Our target is the glycine cleavage system H protein from Paenibacillus.

Target sequence: MDIPQELLYTPNHEWVRVDGSRATIGLTDYAQMEIGMIVFAELPEEGEELQAGDFLGIMESVTAETDVFMPLSGTIVSTNRELVKNSHYINRFPYGSGWLIQIEMNKPEELEALWSAEKYAEVFEERL

Starting nanobody, numbered sequentially along its chain: EVQLVESGGGLVQPGGSLTLSCAASGFTVSDAVTAWYRQAPGKKRELVAGVSPSGKIRYMDSVKGRFTISRDNAKNSVYLQMNSLRAEDTAVYYCAAIFILYPRPTYWGQGTLVTVSS

Computed backbone of the complex, before any changes:
């Protein structure tokens, strides 16, 4: 299970890459393994304002639909358009080409609640 | 301890109405995504309606305009008003609590059966 050290994490298997006032959000390697092959991803539109805990999107596999939620409050500045034709990038490149959205953070203090890579690994290794 | 208890299911004729209730304990309903899912035999469990901590609401397309989710913080409860029921709405309906920022699993109620039949 790959857990890049430079990222922040949620207990719901989202990763966050912070770049100034912006954040890129995706699903962890653990999440994509649990979901299985993703055949369709529904994501929000650019310009939408969403708060932490709001619905971000849906990952559809052959066997299930998995809801994804906003880890942080922000305005959508970019959505990964490659996932329209290449949803499997979420499975193959979860930390690279499989990113979901980029946001302008509205409440950067929310970053304080996110987990380090070490804490994320510690919690989920214990559950395994 | 988080507990979710559904009620209000039953047998109803097509075109009829039911109100499902979900009483929550062990957490405050506005601290989680609270949602109704349903599962019919041989089908995937699917989100019917949900309300985020901020109050943002989502419905699956087939129920928009017919179903209404609401959250009553004073009673620590979530409701699903189902109107204009159709045979395809027949399923076991589950209340769920999804915690975004805390290391807690998704919690599920035991389910309440809704049958839409003549």
């Amino acid at each position: 299970m790959d857990i890049p050290q430079e990222l922040l994490y949620t207990p719901n298997h989202e990763w966050v890459r912070v770049d100034g006032s912006r954040a890129t959000i995706g699903l962890t390697d653990y999440a994509q393994m649990e979901i299985g092959m993703i055949v369709f991803a529904e994501l929000p539109e650019e310009g939408e304002e969403l708060q932490a805990g709001d619905f971000l999107g849906i990952m559809e596999s052959v066997t299930a639909e998995t809801d994804v939620f906003m880890p942080l409050s922000g305005t959508i500045v970019s959505t990964n358009r490659e996932l329209v034709k290449n949803s499997h990038y979420i499975n193959r490149f979860p930390y690279g080409s499989g990113w979901l959205i980029q946001i302008e953070m509205n409440k950067p203090e929310e970053l304080e609640a996110l987990w380090s890579a070490e804490k994320y690994a510690e919690v989920f290794e214990e559950r395994l | 301890e988080v507990q979710l208890v559904e009620s209000g299911g039953g047998l109803v004729q097509p075109g009829g109405s039911l109100t499902l209730s979900c009483a929550a304990s062990g957490f405050t309903v506005s601290d989680a995504v609270t949602a109704w899912y349903r599962q019919a035999p041989g089908k995937k469990r699917e989100l019917v309606a949900g309300v985020s901590p901020s109050g943002k609401i989502r419905y699956m397309d087939s129920v928009k305009g017919r179903f209404t989710i609401s959250r009553d913080n004073a009673k620590n409860s979530v409701y699903l008003q189902m109107n204009s029921l159709r045979a395809e709405d027949t399923a076991v309906y589950y209340c769920a609590a999804i915690f975004i920022l805390y290391p807690r699993p998704t919690y599920w109620g035991q389910g309440t059966l809704v049958t839409v039949s003549s």

All structures and changes in binding here are computer predictions, with nothing measured at the bench.

We begin with V51W+R58E, in the binder's CDR2. Val51 only grazes the target's Phe55, while Arg58 rests against that ring and target Ile58. The result is a predicted loss, and the variant has no reliable placement on the target. Glutamate may be repelled by nearby acidic residues, or tryptophan may be too large, but we can't separate the two.

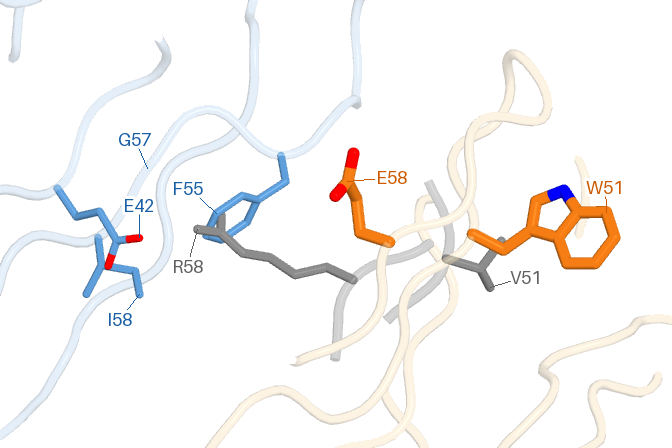
V51W+R58E near target Glu42, Phe55 and Ile58, with old side chains in gray, new ones in orange and target residues in blue. Only one of the repeated predictions is pictured each time, with dashes for its possible hydrogen bonds; the text goes by what most predictions agree on, which may be fewer bonds.

Next comes R58K alone, changing the same arginine that lies on target Phe55 and Ile58. It is predicted to be harmful, and the binding geometry becomes uncertain. Lysine keeps the positive charge, so charge alone seems insufficient in this starting design, where arginine's broad, flat tip may help with packing.

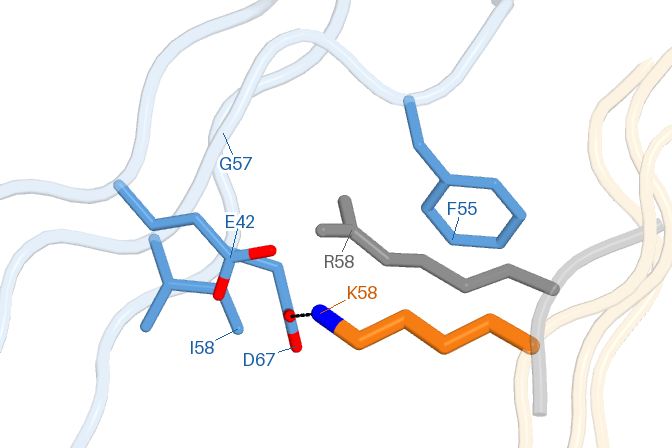
R58K beside target Phe55, Ile58 and Asp67.

Round three is S52H. The binder's Ser52 sits against target Asp54 and hydrogen-bonds to it. We get a predicted loss, with no dependable contacts to inspect. A small hydroxyl suits a close carboxylate, and a histidine ring probably can't fit the same space.

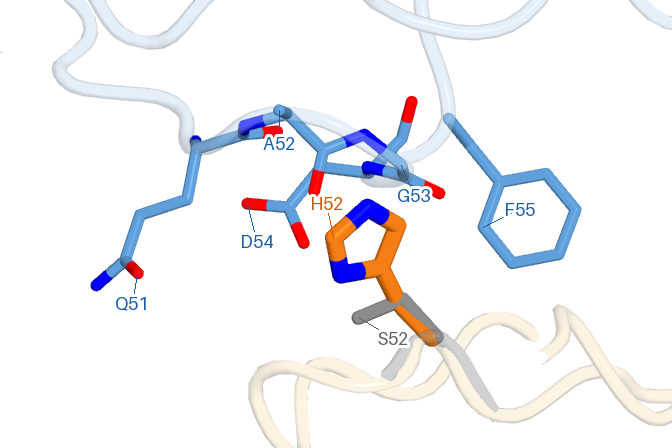
S52H, overlaid on the earlier design's pose, near target Gln51 and Asp54.

S52Y+S54T changes both binder serines that hydrogen-bond to target Asp54, of which Ser54 also touches target Gln51. The pair is predicted to be harmful, and no clear docking emerges. Tyrosine has a hydroxyl but holds it much farther out, so crowding at position 52 would explain both this round and the previous one, though threonine may contribute.

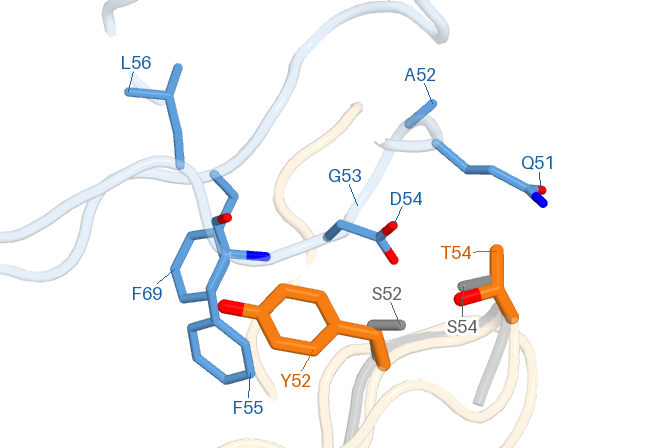
S52Y+S54T, overlaid on the earlier design's pose, with target Gln51, Asp54 and Phe55.

Now we move to CDR3, with I100F+R104Y+P105G. Ile100 lies against target Gly53 and Phe69, and its backbone hydrogen-bonds to target Asn12. Neither Arg104 nor Pro105 has a consistent partner. Together the swaps give a predicted loss and an unsettled complex. Phenylalanine might overfill the isoleucine's place, and trading proline for glycine might loosen the loop.

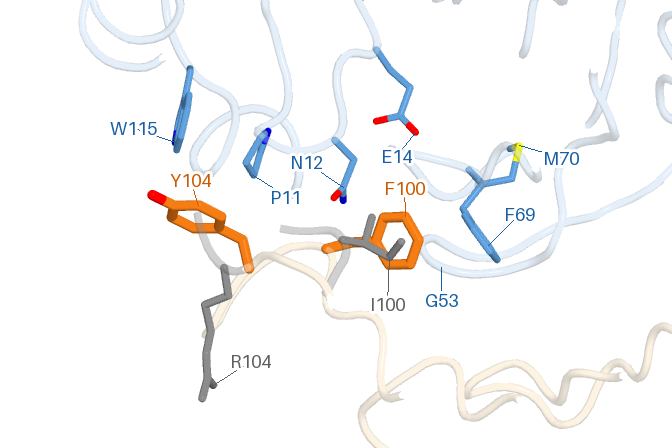
I100F and R104Y among target Pro11, Asn12, Phe69 and Trp115.

Round six combines G50Y+K56H+I100F. In the binder, Gly50 just brushes target Phe55, Lys56 leans on target Leu50 and Asp54, and Ile100 has the contacts we just saw. This set is predicted to be harmful, leaving no trustworthy pose. I100F has now appeared in two losing variants, but never alone, and added bulk at 50 or reduced charge at 56 could equally be responsible.

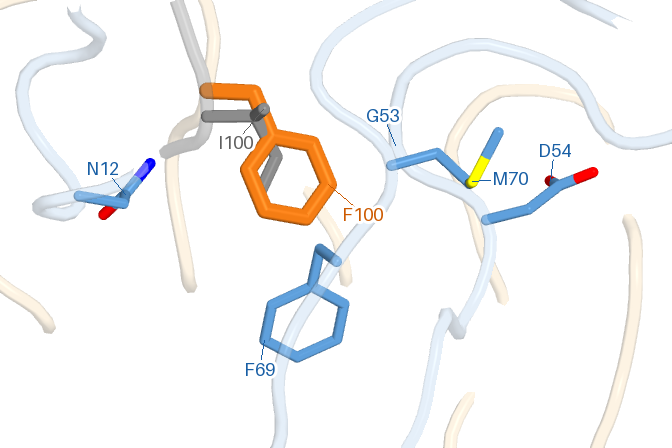
I100F, overlaid on the earlier design's pose, near target Asn12, Gly53 and Phe69.

Then we have F99N, at a CDR3 residue that scarcely reaches target Asn12. A predicted loss follows, so the starting design is still the incumbent, our best so far. The variant can't be placed with confidence, and so faint a contact doesn't explain why. Perhaps the phenylalanine ring supports the loop's own shape.

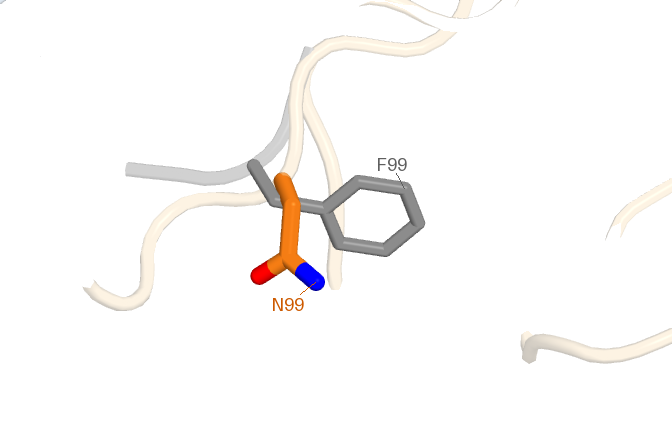
F99N, overlaid on the earlier design's pose, with no target residue near enough to draw.

Round eight is V33T+K56E. Val33, in CDR1, touches target Gly53, Phe55 and Phe69, while Lys56 lies along target Leu50 and Asp54. Here we see a predicted gain, and both swaps enter the incumbent.

Thr33 still touches Phe69 and hydrogen-bonds to the backbone of Gly53. Glu56 bonds to the backbone of Phe55, although it puts a negative charge beside Asp54. Elsewhere, binder Pro103 meets target Pro11, and binder Thr106 hydrogen-bonds to target Asn12. Threonine plausibly helps by adding a hydroxyl at about valine's size, but neither swap is tested alone.

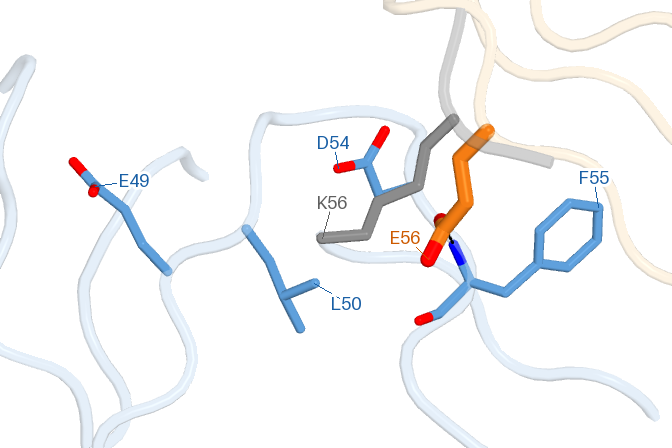
K56E beside target Leu50, Asp54 and Phe55.

From this incumbent comes I100W+L101K. Ile100 now sits against target Ala52, Gly53 and Pro71, and Leu101 also touches Ala52. The predicted loss is large, and no convincing arrangement remains. This patch of small, mostly nonpolar residues may have no room for tryptophan, or may offer little to a charged lysine.

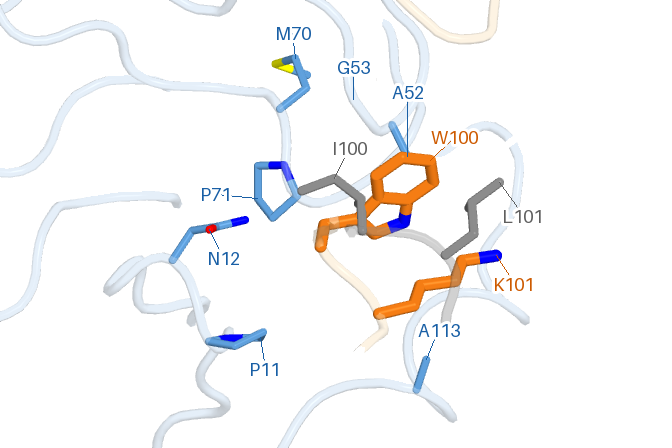
I100W+L101K near target Ala52, Gly53 and Pro71.

In round ten, the swaps are P53Y+I98N. The binder's Pro53 rests on the target's Gly53, and the binder's Ile98 on the target's Phe69. They are predicted to be very harmful, with the docking left uncertain. Glycine allows a close approach that tyrosine could obstruct, and asparagine is probably a poorer partner than isoleucine for an aromatic ring.

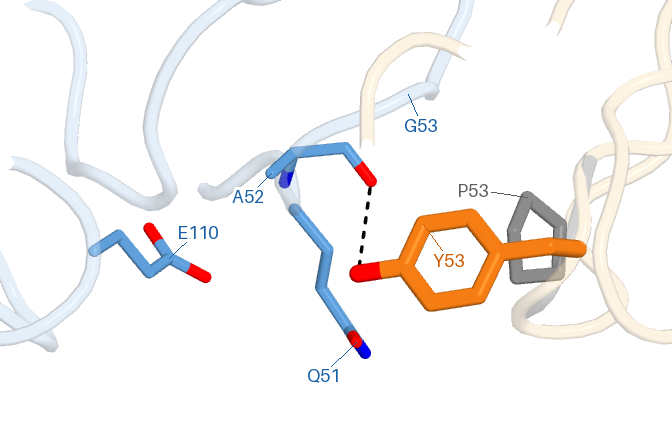
P53Y near target Gln51, Ala52 and Gly53.

Now consider E56K+L101H+Y102G. Glu56 sits by the like-charged target Asp54 and bonds to the backbone of target Phe55, Leu101 touches target Ala52, and Tyr102 has no lasting contact. The combination is predicted to be helpful and becomes the incumbent.

The restored Lys56 returns to Leu50 and Asp54. His101 hydrogen-bonds to the backbone of target Pro71 and touches Ala113, while Gly102 skims target Pro11 and Trp115. Binder Arg58 gains a salt bridge to target Glu65, and Thr33 trades target Phe69 for Phe55, though binder Lys44 and Pro103 lose some packing. Relief of charge repulsion and the new histidine bond are both plausible causes.

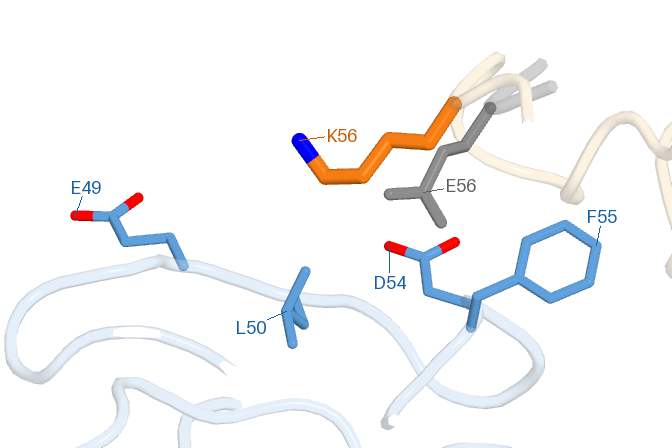
E56K with target Glu49, Leu50 and Asp54.

Round twelve is a single swap, P103S, where the proline only brushes target Trp115. It brings a predicted gain and is carried forward. Serine touches Trp115 just as lightly, so the local contact doesn't explain it. Farther away, Thr33 regains target Phe69, and Lys56 forms a salt bridge with target Asp54 and a hydrogen bond to the backbone of target Glu49, while Ile100 gives up some packing. Releasing proline's constraint may let the whole binder settle differently.

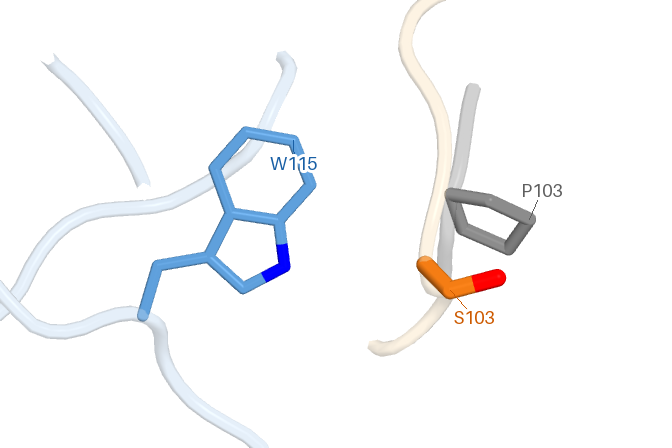
P103S next to target Trp115.

Next is S54T+F99M. Ser54 touches target Gln51 and hydrogen-bonds to target Asp54, while Phe99 now grazes target Pro11. This time there is a large predicted loss. Thr54 keeps the serine's contacts, and Met99 finds no regular partner. Elsewhere, binder Leu47 leaves target Phe55, and binder Lys44 and Lys56 lose hydrogen bonds to target Thr63 and Glu49. An indirect structural role for Phe99 would fit both this round and F99N, although we can't rule out the threonine.

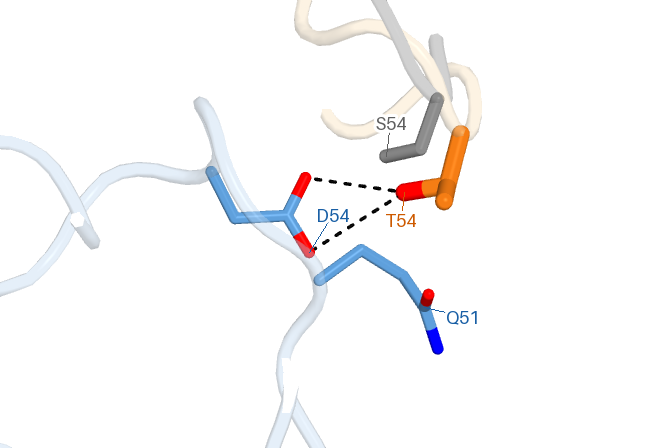
S54T beside target Gln51 and Asp54.

Round fourteen brings R58K+R104Q. Arg58 lies on target Phe55 and Ile58 and now forms a salt bridge with target Asp67, while Arg104 hardly reaches target Pro11 and Trp115. The pair is predicted to be helpful, and both swaps stay.

Lys58 keeps only the Phe55 contact, and Gln104 remains peripheral. In the binder's framework, Tyr37 gains a hydrogen bond to Asp67, although Lys44 and Lys56 lose polar contacts. Remember that R58K alone was a predicted loss. Either R104Q outweighs it, or the intervening swaps have changed what position 58 needs. The contacts don't settle which.

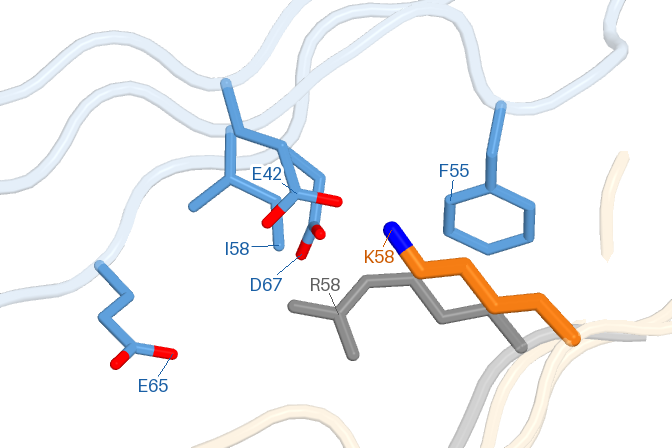
R58K among target Phe55, Ile58, Glu65 and Asp67.

I98V shortens a binder side chain that rests on target Asn12 and Phe69. It is predicted to be harmless, with essentially no change, and the incumbent keeps isoleucine. Valine holds both contacts, suggesting that a slightly smaller branched hydrophobe is enough here.

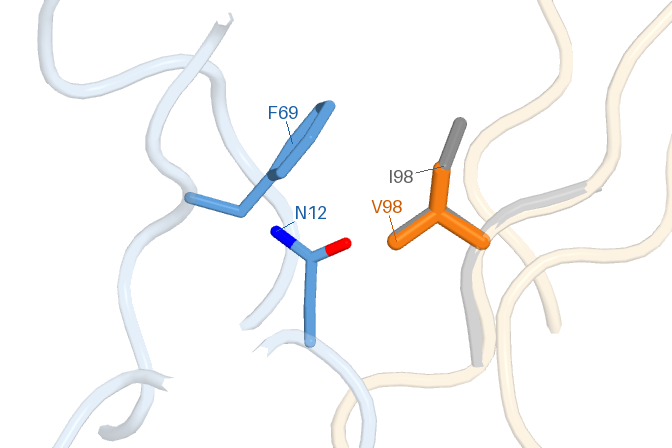
I98V beside target Asn12 and Phe69.

The best design is therefore the one from round fourteen, carrying V33T+R58K+L101H+Y102G+P103S+R104Q. It shows a large predicted gain over the start, with a confidently modelled interface.

Final sequence: EVQLVESGGGLVQPGGSLTLSCAASGFTVSDATTAWYRQAPGKKRELVAGVSPSGKIKYMDSVKGRFTISRDNAKNSVYLQMNSLRAEDTAVYYCAAIFIHGSQPTYWGQGTLVTVSS

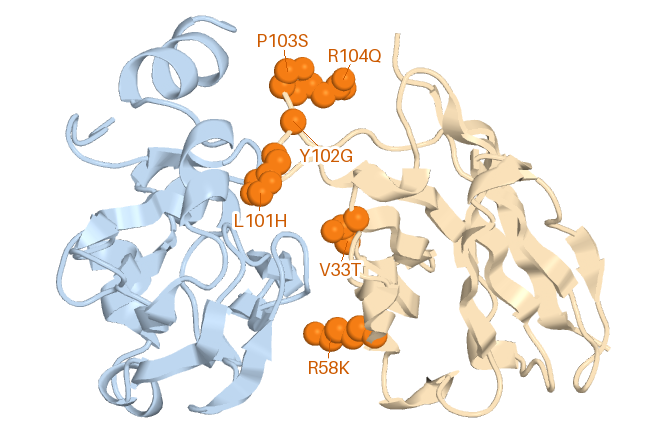
The whole final complex, with the target in pale blue, the binder in pale orange and the side chains that differ from the start as orange spheres.

So what does this target want from a binder? The predictions favor compact packing around its Gly53, Phe55 and Phe69. In the binder, that means Pro53, a branched hydrophobe at 98, Ile100, and a threonine at 33 that also bonds to the target backbone. Around target Asp54, they favor small hydroxyls at binder positions 52 and 54, with lysine at 56. Binder position 58 lies on Phe55, and whether lysine can replace arginine there appears to depend on the other swaps present.

The framework takes part too, with Tyr37 bonding to target Asp67, Leu47 resting on Phe55, and Lys44 reaching the backbone of target Ser61 and Val62. In the favored CDR3, His101 bonds to the backbone of target Pro71, the backbone of Gly102 to target Trp115, and Thr106 to target Asn12. Serine is preferred to proline at 103, while Pro105 meets target Val123 and Phe124.

The predictions argue against enlarging binder Ser52 or replacing Phe99, despite how little that ring touches the target. More tentatively, because these swaps never come alone, they discourage aromatic bulk at binder positions 50, 51, 53 and 100, an acid at 58, and a polar side chain at 98.